The target was protein pkiA from Dictyostelium discoideum.

Target sequence: MSESVGNIRIDPRDTIFAKIISGAIPSKKFYDDEYCIAIEDINPQAPVHLLVIPKLAVGGLSDVANVDLEKYKESMGHIMSKIHHIASLKGADSYRLVINEGVLGQQSVRWLHIHILGGRQMNWPPG

Starting antibody Fv: VH: QVQLVESGGGVVRPGRSLRLSCAASGFTFSDYQMNWVRQAPGKGLEWVAYINKVIEREYYRDSVKGRFTISRDDSKNTLYLQMNSLRTEDTAVYYCARGPYPGRTVDDDPTGMAVWGLGTTVTVSS VL: DIVMTQSPLSLSVTPGEPASISCRSSQSLLEPYGYNLLDWYLQKPGHSPQLLIYLASNRASGVPDRFSGSGSGTEYTLKISRVEAEDVGVYYCMQTYDWKPTFGQGTKLEIK

In silico complex, binder last:
């Protein structure tokens, strides 16, 4: 499934991740705290493919001006401090983090999320 | 026991205001999405509004947007509906209903409105 | 708004016989993760609505197994394998695909 956002900004609260975070659809959250959840990607691109999704509704890195900066810093700082722990819950000690931004970055859901890719040798160059 | 009790209904003239309350008990109120649903006499169900704390957003049916305000006070386990500029077509029984639980570790909870109050009647007539 | 259309609007059933209620949506309710965002409710005479089925096919707690839901996309069906007197009431489908939920018109089920 390809979801192109083009030039039209989608309110993150109208996305599938809003439904997951709100409980409108089921999800298997293997990690859940006051700032984020973590789930497995349903179409994995690596033996370990996790999504870390902030509970703060921000569409992507280019939308930071649309949210309270102090809440954003607190949320993202917390999330980054938890990445290694979250990855280890699924057996990944080595991994690559990916944040897709915009159409050329292949962002398919306009709610900020971090991919954790592990369980294999990652290719270089990326992309 | 899980319970929702609505109050604040009554008979008012068009253009007036009413505030409905829904008192919740028997569950952790702050965790749940909460809804108002109405039913005009002899008619079907009509969703009015809901409030979701986790995504910090309120949603309204178009016919009430700008006139009705949904809110909640988690310290009092109470859901509110402030209804301004009432019209005769707003005449209905108004139900409070508990929506989905977002849950940190449980993902099999019902995603629908699993708990309903008994309703409170609002009559708007001249 | 997503329009939900129920058929039939009224149904009269002999006790013990099956019943089937259809619900059609003006657009697909199938979201990319494979969930069909359609619920079924029953409102018995003089009572508040109660959830019967969520996500098209999941029975809510306490709902007898004679109730079943099926369908995908734009077509959904609620089936009662053997109607009992307690099943009398108005059945509603409701979509949650849009952030503004909408109900069908209702189907009144009566006993012959």

All structures and outcomes here came from computational prediction, not measurement, and real binding may differ.

## Step 1: H:Thr111

H:Thr111→Leu scored about level with the starting design, which remained the reference, meaning the best design so far. (H: and L: mark the antibody's heavy and light chains, unprefixed residues are the target's, and numbering is sequential along each chain.)

In CDR-H3, threonine had rested against Ala24, Ile25 and Pro26 of a target loop, whereas leucine met only Pro26. Neighboring contacts rearranged, and the extra hydrophobic bulk brought no net gain.

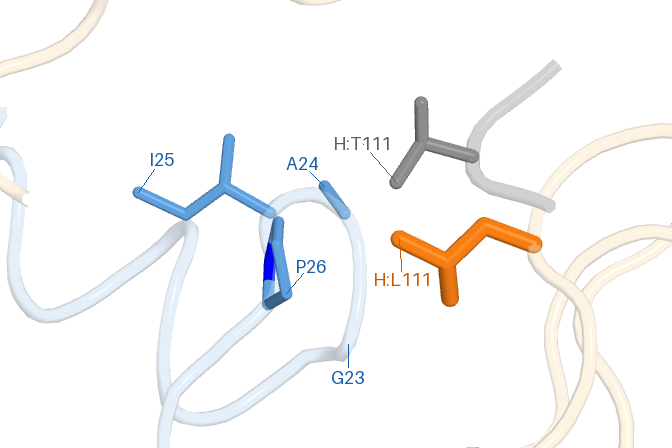
H:Thr111→Leu beside Gly23 through Pro26, with the old side chain gray, the new one orange and target residues blue. Throughout, dashed lines are the polar contacts of just the one model drawn; some don't hold up in repeat predictions, and the text doesn't count them.

## Step 2: H:Arg104 and L:Trp99

Together, H:Arg104→Ser and L:Trp99→Tyr came out slightly ahead in the prediction and were carried forward. In CDR-H3, serine gave up arginine's packing and backbone hydrogen bond with Asp32. In CDR-L3, tryptophan had hydrogen-bonded to the Arg13 backbone and covered Arg13, Asp14, Ala18 and Lys19, while tyrosine kept only Asp14. These losses did not explain the improvement.

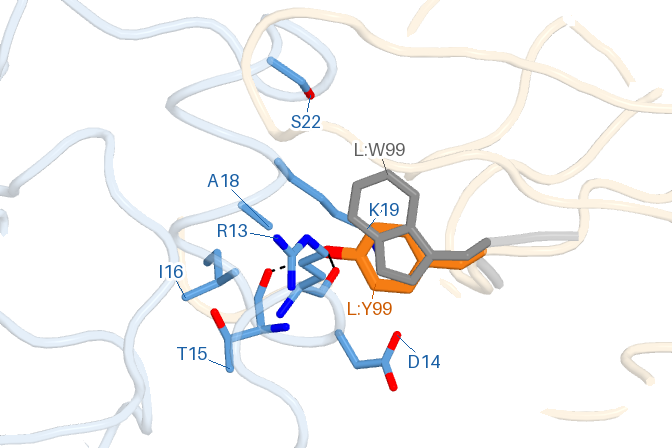
L:Trp99→Tyr with target Arg13, Asp14, Ala18 and Lys19.

## Step 3: H:Val54, L:Glu31 and L:Tyr99

The combination of H:Val54→Ile, L:Glu31→Tyr and L:Tyr99→Gln was computed to be neutral, so the reference stood. Isoleucine settled against Ile21 and Lys55, which valine had only grazed. L:Tyr31 added Ile16 and Lys19 to glutamate's contact with Ile25, and L:Gln99 traded packing on Asp14 for a hydrogen bond to the Arg13 backbone. Losses elsewhere, including H:Tyr59's bond to that backbone, may have offset these gains.

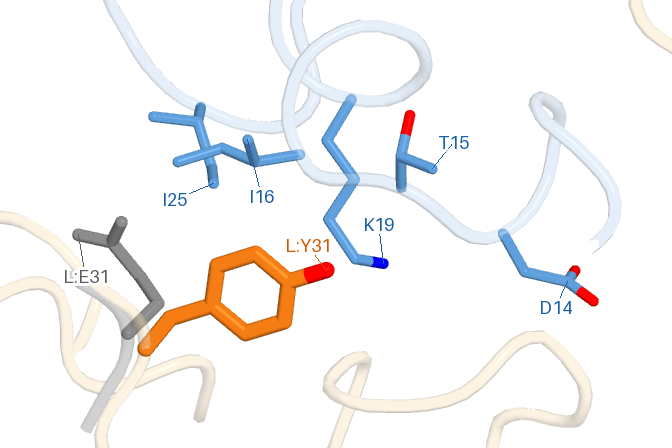
L:Glu31→Tyr with target Ile16, Lys19 and Ile25.

## Step 4: H:Arg57, H:Tyr59 and L:Tyr35

H:Arg57→Tyr, H:Tyr59→Ala and L:Tyr35→Ile came out even with the reference and were not kept. H:Tyr57 lay against Arg13 and Ala18 but lacked arginine's salt bridge to Asp11. Alanine lost the hydrogen bond to the Arg13 backbone, and L:Ile35 held Ile25 but released Pro26. The antibody shifted, and a new backbone hydrogen bond from H:Glu58 to Arg13 perhaps helped compensate.

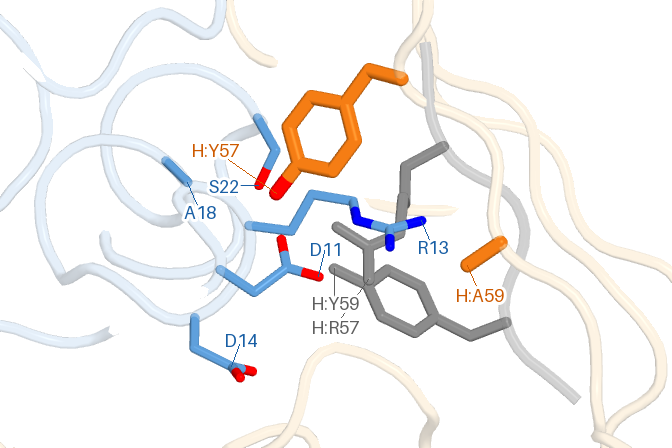
H:Arg57→Tyr and H:Tyr59→Ala near target Asp11, Arg13 and Ala18.

## Step 5: L:Tyr99

On its own, L:Tyr99→Ile was predicted to be harmless but no improvement, and tyrosine stayed. Isoleucine leaned on Asp14 as tyrosine had, suggesting that this contact did not require an aromatic ring.

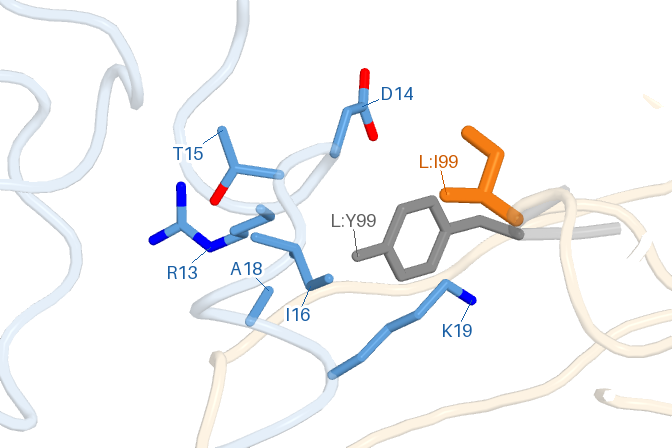
L:Tyr99→Ile near target Asp14 and Lys19.

## Step 6: L:Tyr33 and L:Tyr99

Pairing L:Tyr33→His with L:Tyr99→Trp was computed to be unfavorable, and both were dropped. In CDR-L1, tyrosine had covered a hydrophobic patch of Ile16, Ile20 and Ile42, but the smaller, more polar histidine missed Ile20. Tryptophan contacted Ala18 and Lys19 instead of Asp14. Poorer coverage of the patch was a plausible cause, though the two mutations' effects could not be separated.

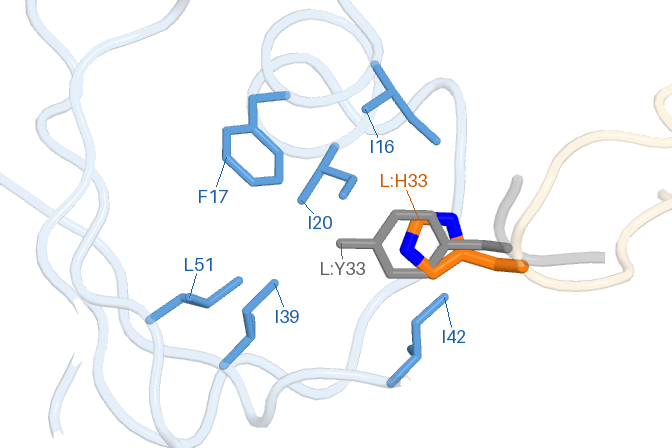
L:Tyr33→His with target Ile16, Ile20 and Ile42.

## Step 7: L:Tyr35

L:Tyr35→Leu scored about the same as the reference, which was retained. Tyrosine had spanned Ile25 and Pro26, while leucine reached only Pro26. Elsewhere, H:Arg57 gained a salt bridge to Asp14 and H:Ile55 lost its backbone hydrogen bond to Arg13, in what looked like an even exchange.

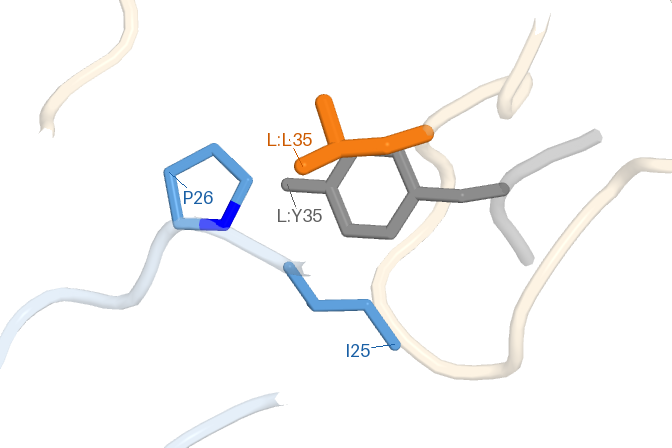
L:Tyr35→Leu beside target Ile25 and Pro26.

## Step 8: H:Asn52, H:Val54 and H:Tyr59

The CDR-H2 mutations H:Asn52→Asp, H:Val54→Ile and H:Tyr59→Lys were jointly predicted to be helpful and gave a new reference. Their own contacts explained little. As before, H:52 only brushed Ser22 and H:54 only brushed Ile21 and Lys55. Lysine lost tyrosine's bond to the Arg13 backbone and found no lasting partner.

The gains appeared next door: H:Ile55 met Ser22, H:Glu56 formed a salt bridge with Arg13, and H:Arg57 hydrogen-bonded to the Arg13 backbone while its positive charge no longer crowded that residue's. The loop may have found a better arrangement around Arg13, but no single mutation could take the credit.

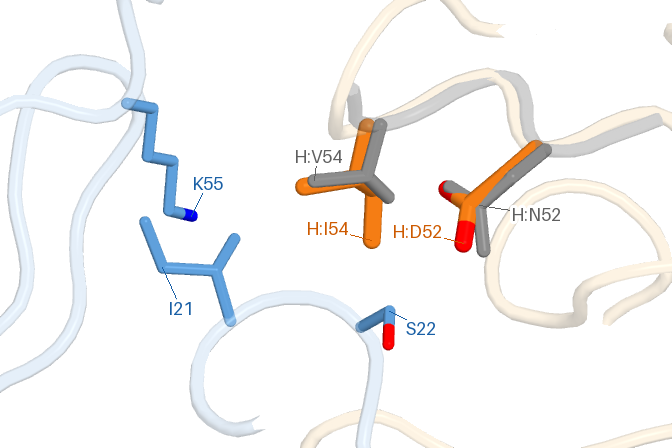
H:Val54→Ile and H:Asn52→Asp near target Ile21, Ser22 and Lys55.

## Step 9: H:Asp52, H:Ile54 and H:Thr105

With H:Asp52→Asn, H:Ile54→Tyr and H:Thr105→Val, the design scored below the reference and was set aside. H:52 and H:54 still made only glancing contact, while valine pressed against Ser27 and Lys28, where threonine had merely skimmed Pro26 and Ser27. However, H:Glu56 lost its salt bridge, and the like charges of H:Arg57 and Arg13 drew close again. Poorer electrostatics may have outweighed the new packing.

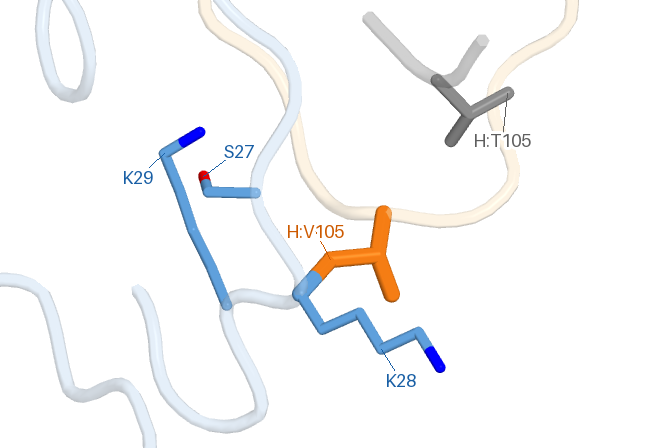
H:Thr105→Val near target Ser27, Lys28 and Lys29, with the old binder overlaid on the new pose.

## Step 10: H:Asp52, H:Pro100 and L:Tyr99

H:Asp52→Asn, H:Pro100→Lys and L:Tyr99→Trp came out behind in the prediction, leaving the reference unchanged. Asparagine remained at the fringe of Ser22, lysine added Ser22 to proline's contacts with Gly23 and Ala24, and tryptophan added Ala18 to the Lys19 contact that tyrosine now made.

More contact did not mean a better design. As in step 9, removing H:Asp52 coincided with crowding of H:Arg57 and Arg13, hinting that its negative charge helped organize this region.

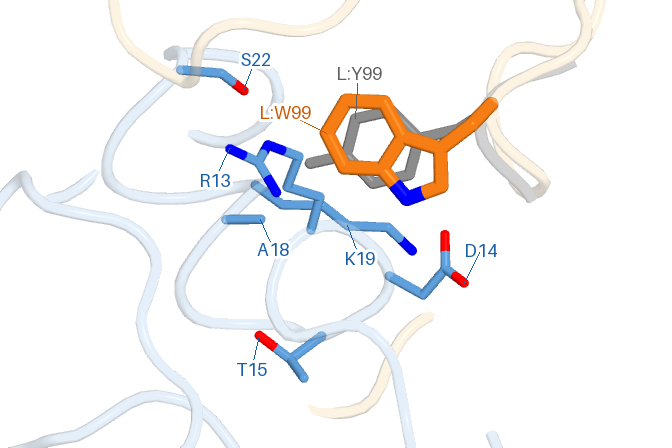
L:Tyr99→Trp with target Ala18 and Lys19.

## Step 11: L:Glu31

L:Glu31→Ile was computed to be neutral and was not adopted. Both side chains lay against Ile16 and Ile25. Glutamate's methylene groups may already have supplied the nonpolar contact this site could use.

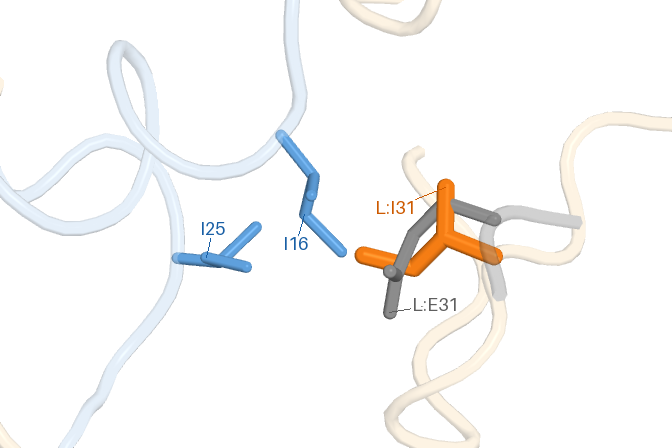
L:Glu31→Ile beside target Ile16 and Ile25.

## Step 12: H:Pro102

H:Pro102→Gln was computed to be favorable and entered the reference. Proline had made a backbone hydrogen bond to Lys29. Glutamine instead lay against Ser22, at the end of a target helix, and hydrogen-bonded to its backbone. Helix ends often expose carbonyls that an amide side chain can satisfy, which may explain the benefit. H:Ile54 also closed onto Ile21, Ser22 and Lys55, although H:Glu56 lost its salt bridge.

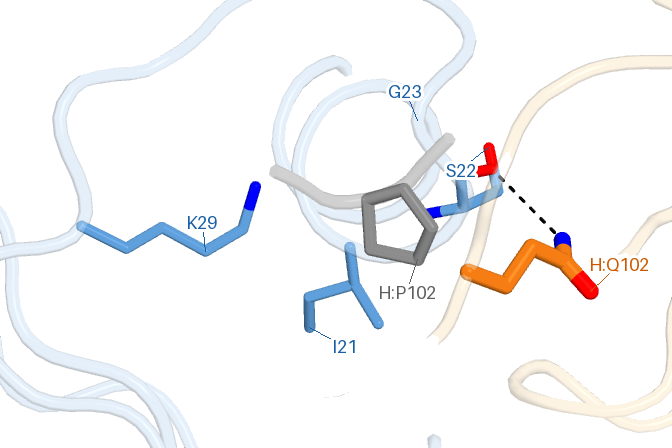
H:Pro102→Gln with target Ser22 and Lys29.

## Step 13: H:Ile55 and L:Glu31

H:Ile55→Phe with L:Glu31→Asp scored far below the reference, and neither was kept. Isoleucine had nestled among Arg13, Ile21, Ser22 and Trp111, with a backbone hydrogen bond to Arg13, while glutamate had touched Ile16. The mutant could not be placed reliably on the target, so its contacts were unknown. Since L:31 had tolerated tyrosine and isoleucine, an oversized ring at H:55 was the likelier cause, though aspartate could not be cleared.

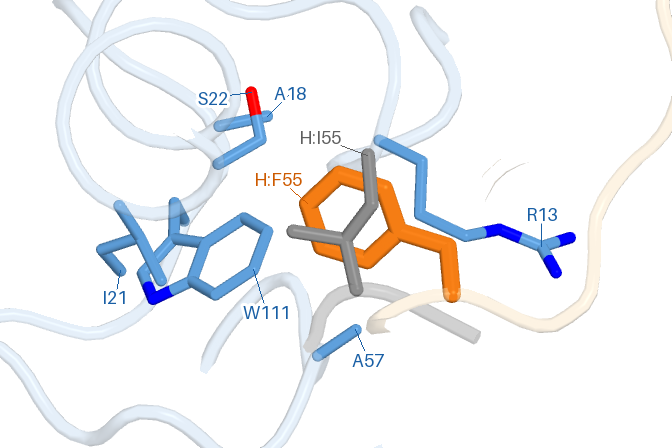
H:Ile55→Phe among target Arg13, Ile21, Ser22 and Trp111.

## Step 14: L:Leu55

In CDR-L2, L:Leu55→Met was predicted to be harmful, so leucine remained. Both residues rested on Pro26, but with methionine, H:Thr111 and L:Tyr33 lost touch with Ile25. Branched leucine may have seated this loop better than flexible methionine, although gains elsewhere left the explanation uncertain.

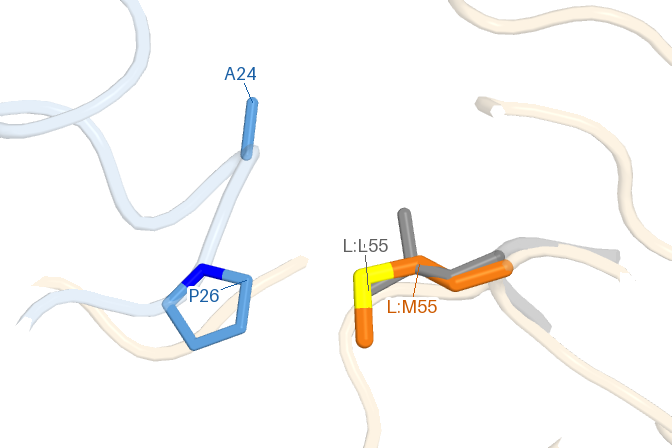
L:Leu55→Met beside target Ala24 and Pro26.

## Step 15: H:Ser104

The reversion H:Ser104→Arg scored slightly above the reference and replaced it. Serine had scarcely reached Asp32 and Asp33, whereas arginine lay against both. Its positive charge plausibly suited this acidic strand, with nearby Lys55 perhaps limiting the gain. This suggested that L:Tyr99 had supplied the benefit in step 2, although the surrounding design had since changed.

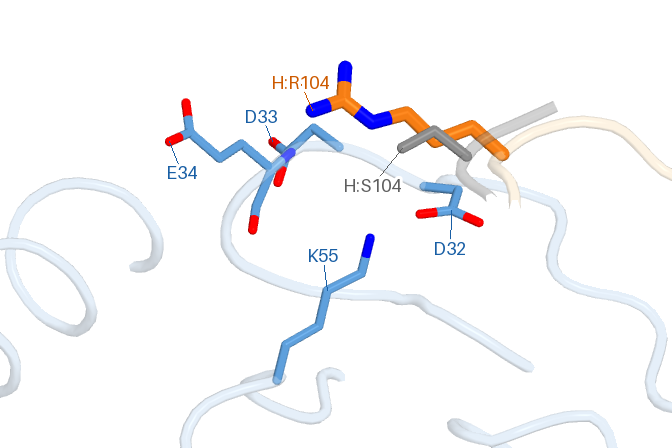
H:Ser104→Arg with target Asp32, Asp33 and Lys55.

## Step 16: H:Ile54 and H:Arg104

Combining H:Ile54→Val and H:Arg104→Ser put the design behind in the prediction, and the reference held. Valine kept Ile21 and Ser22 but lost Lys55, and serine gave up the packing on Asp32 and Asp33. Because the H:104 exchange alone had mattered only slightly, shortening H:54 probably contributed.

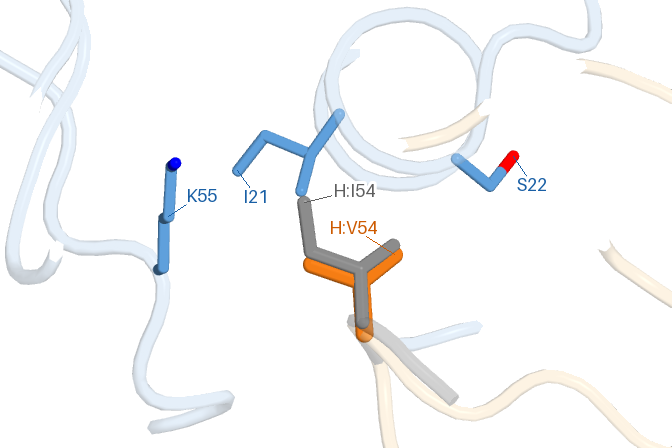
H:Ile54→Val near target Ile21, Ser22 and Lys55.

## The overall design and the target's preferences

The best design was the reference from step 15, which scored far above the start and had a confidently predicted interface. It carried H:Asn52→Asp, H:Val54→Ile, H:Tyr59→Lys, H:Pro102→Gln and L:Trp99→Tyr.

Final sequence: VH: QVQLVESGGGVVRPGRSLRLSCAASGFTFSDYQMNWVRQAPGKGLEWVAYIDKIIEREKYRDSVKGRFTISRDDSKNTLYLQMNSLRTEDTAVYYCARGPYQGRTVDDDPTGMAVWGLGTTVTVSS VL: DIVMTQSPLSLSVTPGEPASISCRSSQSLLEPYGYNLLDWYLQKPGHSPQLLIYLASNRASGVPDRFSGSGSGTEYTLKISRVEAEDVGVYYCMQTYDYKPTFGQGTKLEIK

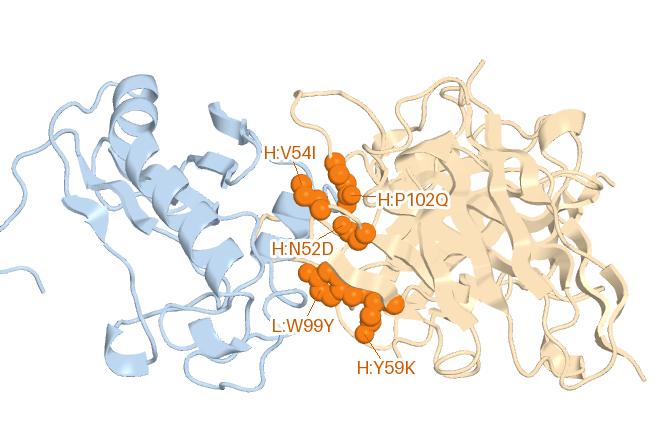
The final complex, with the target pale blue, the binder pale orange and side chains that differ from the start as orange spheres.

On the heavy chain, the predictions favored branched hydrophobic side chains at H:54 and H:55 against Ile21 and Ser22, and glutamine at H:102 bonding to the Ser22 backbone, the clearest single gain. Arginine at H:104 helped slightly beside Asp32 and Asp33. H:Arg57 paired with Asp11 and Asp14, though it was replaceable in one shifted pose. H:Asp52 and H:Lys59 were favored only as part of a group.

On the light chain, the favored design placed L:Tyr33 over the isoleucine patch, L:Leu37 against Lys19 and Ile25, and L:Leu55 on Pro26. L:31, L:35 and L:99 each tolerated several side chains.

The predictions argued against methionine at L:55. With less certainty, because these mutations came in combinations, they also argued against phenylalanine at H:55, aspartate at L:31, histidine at L:33, and returning to asparagine at H:52, valine at H:54 or tryptophan at L:99.